A binder for this site on a bacterial DUF4174 domain-containing protein faces a mixed chemical problem. It must cover a tryptophan, a proline and a methionine while accommodating the charged side chains around them, which are costly to bury without a partner. All structures and binding outcomes here come from computational prediction, not from measurement.

Target sequence: MSHRLATALLFTLTNLVITMPLQATPLKDHLWKNRVIITFSASVKEPKRLALQKQMGEKACAFTDRNLVHIDLLQGSEDFNEMSQQFAVSSSGFQLLLLGKDGGVKLRSSTASLEDIFSLIDTMPMRRREMRDDQC

Starting minibinder, 81 residues: SETIEEVQARAMREAAEEYEGGEEVDEEEIKKVVAAFEDLAAGLPPSDAAKARSFYKGLRASPKPRALRLLTLKKFLEKFV

Modelled complex:
């Protein structure tokens, strides 16, 4: 009596999208090296988040010249909760922080204007020194 | 806007107010802060750069605790970064 085990294994289509990096670089590693934009969004589809990403793509060289990095926090992540508490961020809608190279908060905003961020950074004496080395 | 002398005086005052004693010094942080100071000084007008370097030289020579001297330099830089 031959046992035919018909394993009808239904291979579902693999739509595995490669997820984003598991973790951003800790804030302490940016001290005295980078300025940090931290954004707090309720979802990946937040219009201000998408607008900021577009601006960063369009101005990538100028962004890098200012030693900027972006930490993109989504509601529901552990890092969102930890940094919201650390920086006393209200969770009502989109929020943006700019940290200086000293880790100090230089700007709190509910808008996503990279041009305004650049204008603020460009008033800093250290930024005026850095301009000698600008690629853009 | 503040002069370099005014920034120096405020940095010394604020560091003294915040200093708690017994703090450990992070050697990697010292390197980064000193590099940031050198970058700033290289970008200042010559008169201001001379004042900033004199302030830094005084901090290096000071008998005060290393942690307080580092905090003072961080407070000085805070205005420029």
């Amino acid at each position: 009596m031959s046992h035919r085990l018909a394993t009808a294994l239904l291979f579902t289509l693999t739509n595995l999208v490669i997820t984003m990096p598991l973790q951003a670089t800790p804030l302490k590693d940016h001290l005295w090296k980078n300025r940090v934009i931290i954004t707090f969004s309720a979802s990946v589809k937040e219009p201000k988040r998408l607008a900021l990403q577009k601006q960063m793509g369009e101005k990538a060289c100028a962004f890098t010249d200012r030693n900027l990095v972006h930490i993109d926090l989504l509601q529901g992540s552990e890092d969102f909760n930890e940094m919201s508490q650390q920086f006393a961020v209200s969770s009502s809608g989109f929020q943006l922080l700019l940290l200086g190279k000293d880790g100090g908060v230089k700007l709190r905003s509910s808008t996503a204007s990279l041009e305004d961020i650049f204008s603020l950074i460009d008033t800093m004496p250290m930024r005026r020194r850095e301009m000698r080395d600008d690629q853009c | 806007s503040e002069t370099i002398e005014e920034v120096q005086a405020r940095a010394m005052r604020e560091a003294a107010e915040e200093y708690e004693g017994g703090e450990e010094v992070d050697e990697e942080e010292i390197k980064k802060v000193v590099a940031a100071f050198e970058d700033l000084a290289a970008g200042l007008p010559p008169s201001d750069a001379a004042k900033a370097r004199s302030f830094y030289k005084g901090l290096r020579a000071s008998p005060k605790p290393r942690a307080l001297r580092l905090l003072t330099l961080k407070k000085f830089l805070e205005k420029f970064v």

At the start, binder residues K32, V33 and A36 in helix 2 gather around target W32, together with K74 and L77 in helix 4 and the terminal V81. Binder D39 lies against target M126, and binder F80 against target P125. Each trial alters the working design, meaning the best design so far.

## Trial 1: V33M and V81F

Is the V33M, V81F variant going to bind the target worse?

Prediction: No, about equally. Methionine at binder position 33 meets target W32 as valine does. At the binder's end, phenylalanine keeps target W32, K101 and M126 but gives up D102. New polar contacts form with target K28, while binder D39 leaves target M126. The extra bulk brings no net benefit, and neither mutation is kept.

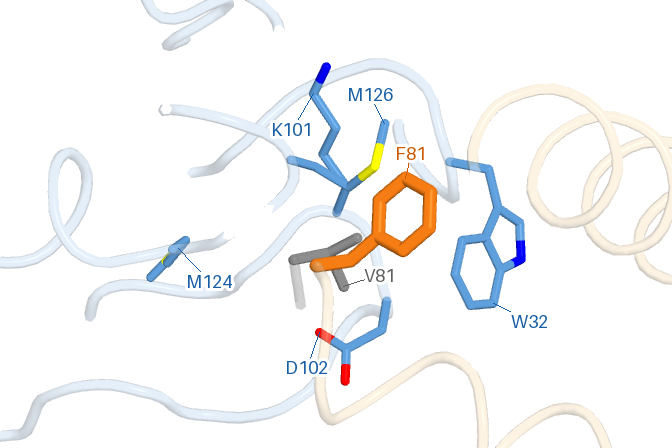
V81F beside target W32, K101, D102, M124 and M126, with the old side chain gray, the new one orange and target residues blue. These views use one predicted model apiece and draw its polar contacts as dashes; a bond that most other predictions lack is treated as absent in the text.

## Trial 2: E78R and K79P

What would you expect E78R with K79P to do to binding strength, if anything?

Prediction: Probably strengthen it. Binder E78, in helix 4, holds a negative charge close to target D102. Arginine turns that pairing into a salt bridge and retains the backbone hydrogen bond to target K106. Binder loop position 79 only grazes the target, at P125 before and K106 after. Charge reversal is the likelier cause, though it is not tested alone. Both mutations enter the working design.

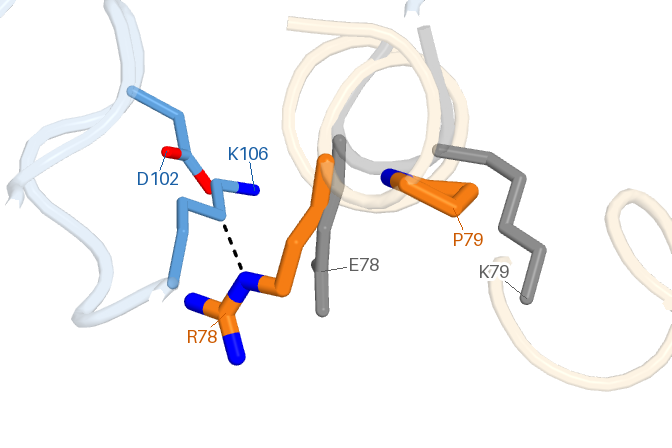
E78R and K79P with target D102 and K106.

## Trial 3: V81A

Following V81A, how does the binder compare with the working design?

Prediction: It binds worse. Like valine, the terminal alanine touches target K101, D102 and M126 and forms a backbone hydrogen bond with K101. Elsewhere, despite some new contacts, binder K32 leaves target W32 and binder F80 loses its backbone hydrogen bond with target M126. Valine's larger side chain may help seat this end of the binder, and V81 stays.

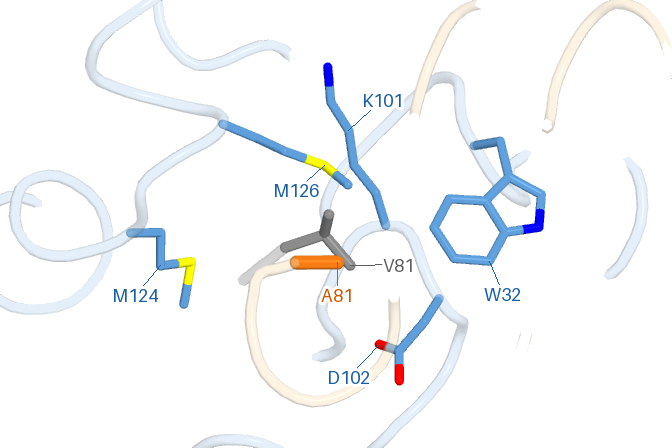
V81A with target W32, K101, D102, M124 and M126.

## Trial 4: L77P and R78K

In what direction, if any, would L77P with R78K move binding?

Prediction: Sharply downward. In the working design, binder L77 rests on target W32 and binder R78 pairs with target D102. The variant cannot be placed reliably on the target, so its contacts are unknown. Lysine preserves the charge, whereas proline lacks the backbone NH that a helix relies on, making distortion of helix 4 a plausible cause. Both mutations are dropped.

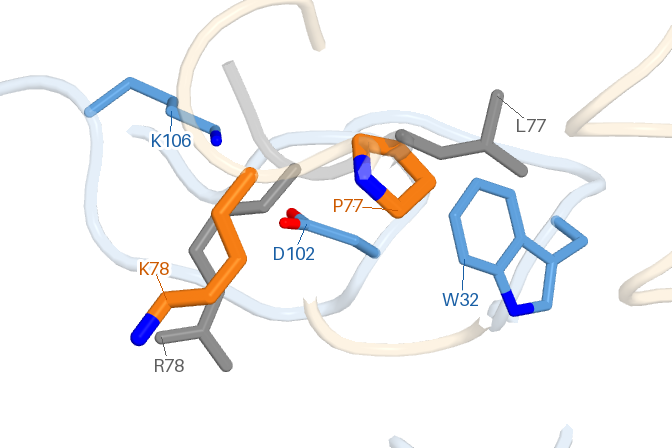
L77P and R78K with target W32, D102 and K106.

## Trial 5: A42E

Would A42E be a step backward for this binder?

Prediction: No, a large step forward. Alanine in helix 2 scarcely reaches target R129. Glutamate lies along that arginine, forms salt bridges with target R129 and R132, and adds a backbone hydrogen bond to R132. Binder L40 also gains contact with target M126. Closer engagement of this target helix probably explains the gain, although charge and packing cannot be separated here. A42E is carried forward.

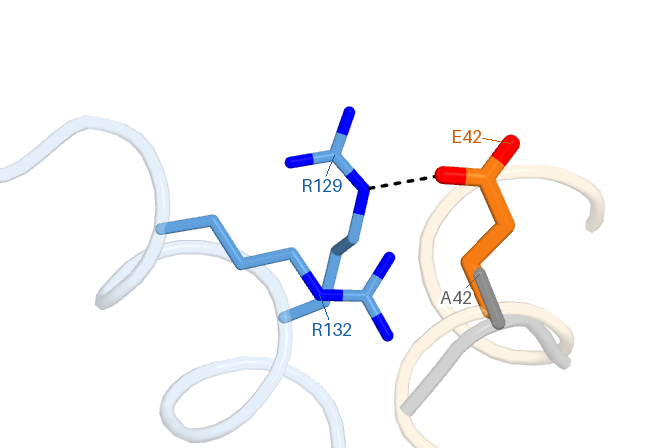
A42E with target R129 and R132.

## Trial 6: E29M

Is the E29M variant going to bind the target worse?

Prediction: No, about equally. Binder E29, in helix 2, only brushes target W32, while methionine settles against both L31 and W32 of the target. Added nonpolar contact at this edge appears to be worth little, and the working design keeps E29.

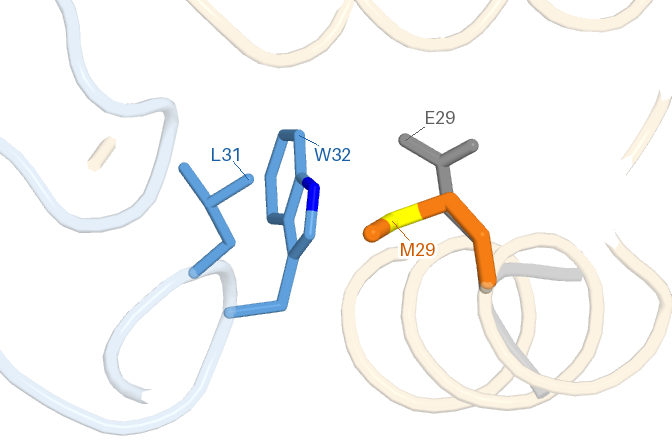
E29M with target L31 and W32.

## Trial 7: G43N

What would you expect G43N to do to binding strength?

Prediction: Probably weaken it greatly. Binder G43, in helix 2, makes a backbone hydrogen bond to target R128. Asparagine instead touches target R129 and hydrogen bonds to R132. Meanwhile, binder E42 loses its bonds to R132, and binder L40 leaves target M126. A side chain here may disturb the close approach that glycine allows. G43 stays.

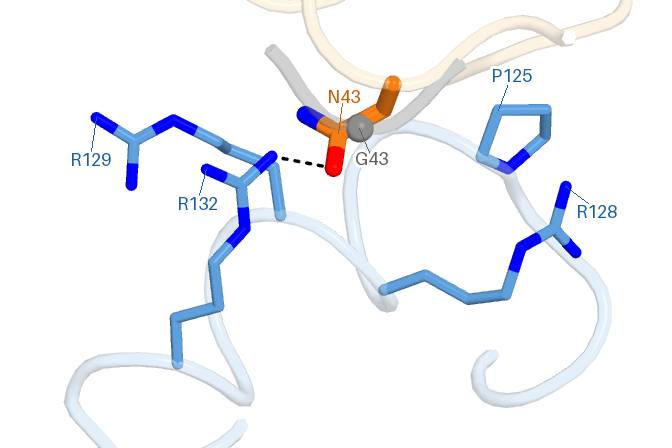
G43N with target P125, R128, R129 and R132.

## Trial 8: K32F and K74I

Following K32F and K74I, how does the binder compare with the working design?

Prediction: It binds comparably. Both binder lysines, in helices 2 and 4, already lean on target W32. Their replacements do too, with phenylalanine also reaching target K33. Lysine's long hydrocarbon stem may already supply enough nonpolar surface. Neither mutation is kept.

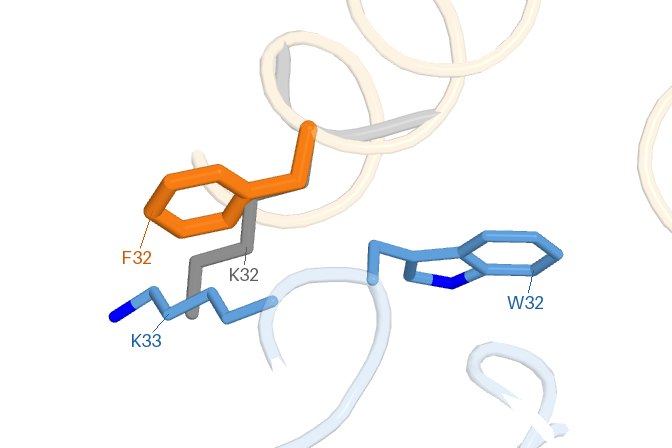
K32F with target W32 and K33, the old binder laid onto the new pose.

## Trial 9: E29D and L44G

In what direction, if any, would E29D with L44G move binding?

Prediction: Far downward. Beforehand, binder E29 has only a glancing contact with target W32, while L44, in the loop after helix 2, covers target P125. No dependable bound arrangement emerges for the variant. Glycine removes the leucine side chain and may loosen the loop, making it the stronger suspect, but E29D could contribute. Both are discarded.

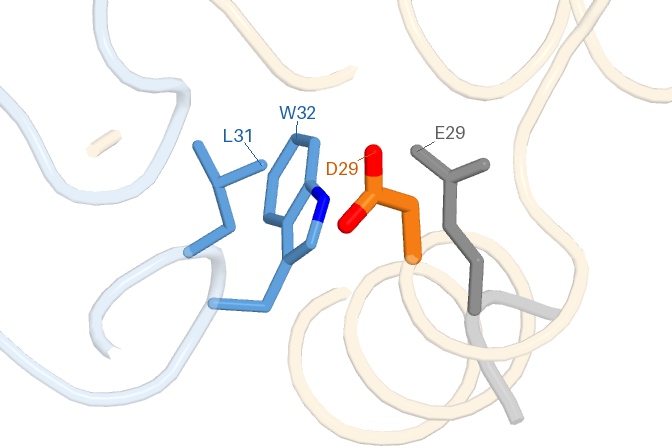
E29D with target L31 and W32, the variant laid onto the earlier design's pose.

## Trial 10: D39W

Would D39W be a step backward for this binder?

Prediction: No, more like standing still. Binder D39, in helix 2, touches target M126 and forms a salt bridge with R129. Tryptophan spreads across target M126, R129 and E130 but cannot form that bridge, and binder E42 loses its bridge to target R132. Broader packing may offset the lost charge pairing. D39 remains.

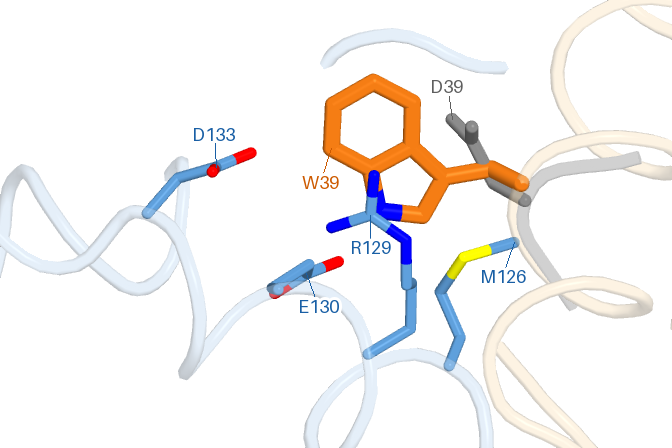
D39W with target M126, R129, E130 and D133.

## Trial 11: R78Q and V81E

Is the R78Q, V81E variant going to bind the target worse?

Prediction: Yes, much worse. In the working design, binder R78 and V81 both touch target D102, and V81 also meets target K101 and M126. The variant's placement is too uncertain to assign contacts. Removing a positive charge and adding a negative one near D102 plausibly creates repulsion, and glutamate is a poor partner for methionine. Neither mutation is kept.

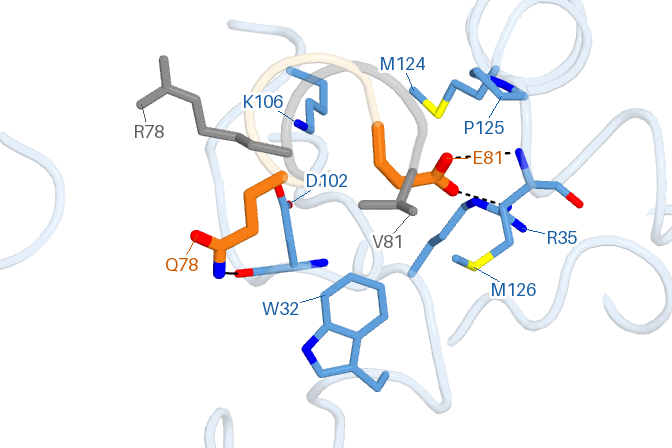
R78Q and V81E with target W32, R35, D102, K106, M124, P125 and M126.

## Trial 12: L40Y

What effect, if any, would you expect L40Y to have on binding?

Prediction: Probably a severe weakening. Binder L40, in helix 2, sits against target P125 and M126. Tyrosine keeps only P125, and binder F80 loses its backbone hydrogen bond with M126, although binder V81 gains target W32. The ring may be too large for this space, and the mutation is dropped.

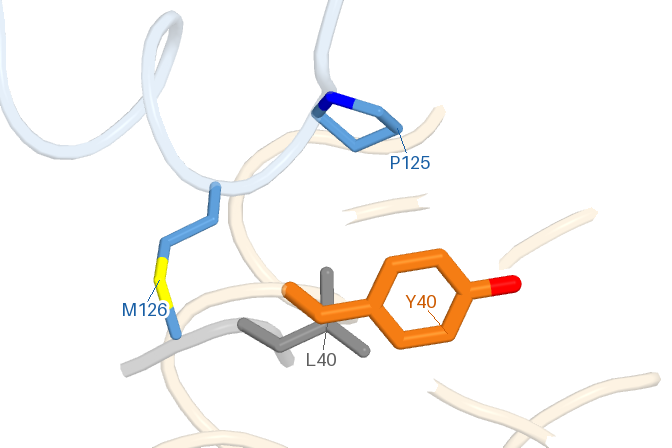
L40Y with target P125 and M126.

## Trial 13: L40V

Following L40V, how does the binder compare with the working design?

Prediction: It binds better. Valine releases target P125 but keeps M126. Binder D39 now lies against target R129, and binder V81 trades target K101 for W32, while binder E42 loses its backbone hydrogen bond to target R132. A smaller side chain may let its neighbors settle more favorably. L40V joins the working design.

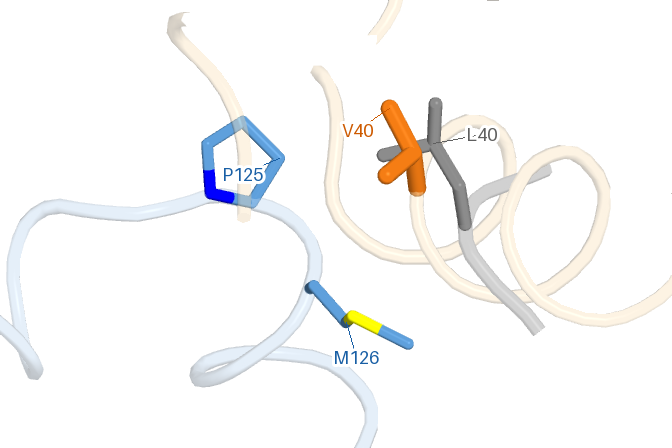
L40V with target P125 and M126.

## Trial 14: E42S and F80Y

In what direction, if any, would E42S with F80Y move binding?

Prediction: It stays about where it is. Serine at binder position 42 still touches target R129 but loses the salt bridges to R129 and R132. In the binder's tail, tyrosine preserves phenylalanine's contact with target P125 and its backbone hydrogen bond with M126. The contacts do not explain why the loss is tolerated: touching R129 may matter more than charge, or tyrosine may compensate. Neither mutation is kept.

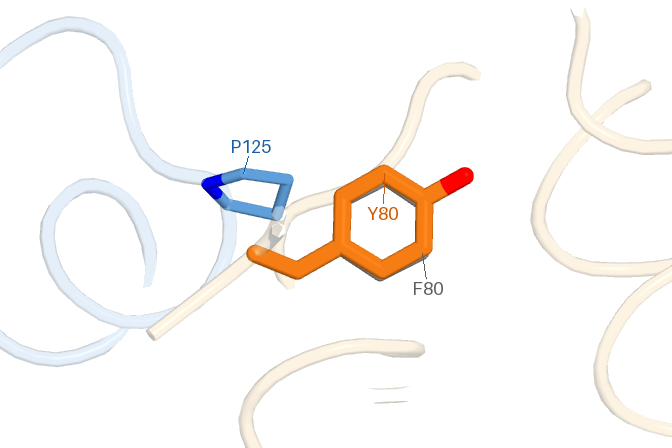
F80Y with target P125.

## Trial 15: V81Y

Would V81Y be a step backward for this binder?

Prediction: Yes, binding worsens greatly. The terminal tyrosine keeps target W32 and M126 but exchanges D102 for K101. Binder R78 comes near the like charge of target K106, and binder D39 and E42 lose packing against the target, despite new backbone hydrogen bonds to target R129. Since phenylalanine is tolerated in trial 1, albeit in a different background, the hydroxyl may matter more than bulk alone. V81 stays.

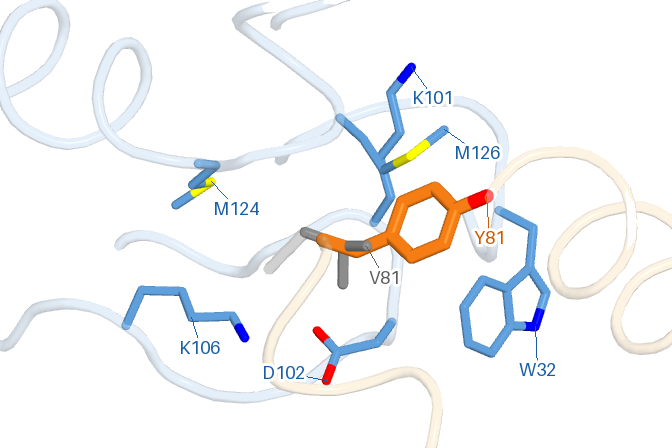
V81Y with target W32, K101, D102, K106, M124 and M126.

## Trial 16: E29L and V40L

Is the E29L, V40L variant going to bind the target worse?

Prediction: Yes, worse. Binder position 29 stays at the fringe of target W32. Leucine at binder position 40 meets target P125 in place of M126, and binder V81 regains target K101. The result agrees with the preference for valine in trial 13, though E29L may share responsibility. Both mutations are dropped.

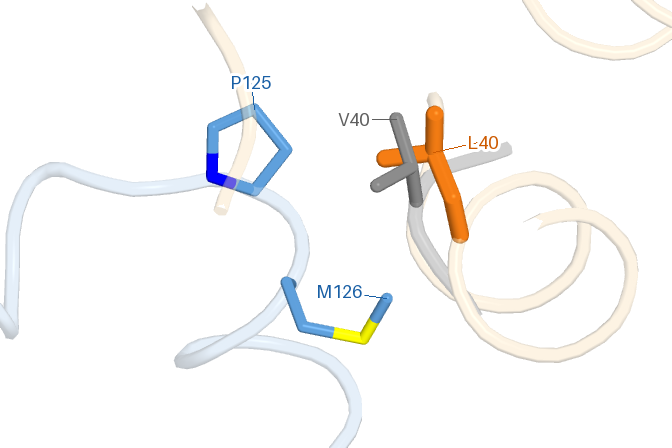
V40L with target P125 and M126.

## Trial 17: D39N and G43K

What would you expect D39N with G43K to do to binding strength?

Prediction: Probably weaken it greatly. Asparagine at binder position 39 still touches target R129 but loses the salt bridge and the contact with target M126. Lysine presses on target P125, R128 and R129, which glycine only skims, and binder L44 comes away from P125. Bulk and positive charge beside the arginines are plausible causes, but the mutations are not separated. Neither is kept.

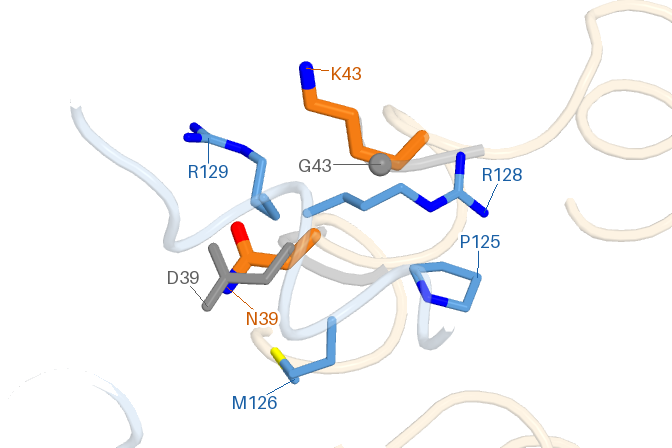
D39N and G43K with target P125, M126, R128 and R129.

## What this target wants

The best design carries L40V, A42E, E78R and K79P. It is predicted to bind far better than the start, with a confidently modelled interface.

Final sequence: SETIEEVQARAMREAAEEYEGGEEVDEEEIKKVVAAFEDVAEGLPPSDAAKARSFYKGLRASPKPRALRLLTLKKFLRPFV

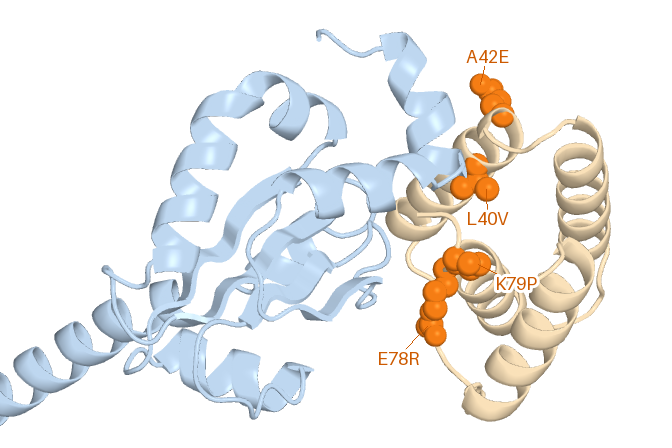
The final complex, with the target pale blue, the binder pale orange and side chains that differ from the start as orange spheres.

The predictions favor nonpolar cover for target W32 from binder K32, V33, A36, K74, L77 and V81, with no evident gain from more hydrophobic residues at positions 29, 32 and 74. Around target P125 and M126, they favor a compact valine at binder position 40, leucine at 44 and an aromatic residue at 80 whose backbone bonds to M126. Among the charged contacts, they favor arginine at binder position 78 facing target D102, and glutamate over alanine at 42 facing target R129 and R132, although serine is tolerated alongside F80Y. Binder position 39 accepts either aspartate or tryptophan.

The predictions disfavor replacing binder G43 with the larger residues tried, placing tyrosine at 40, or changing V81 to alanine or tyrosine. Proline at 77, glycine at 44 and glutamate at 78 or 81 also look unfavorable, though that evidence comes only from paired mutations.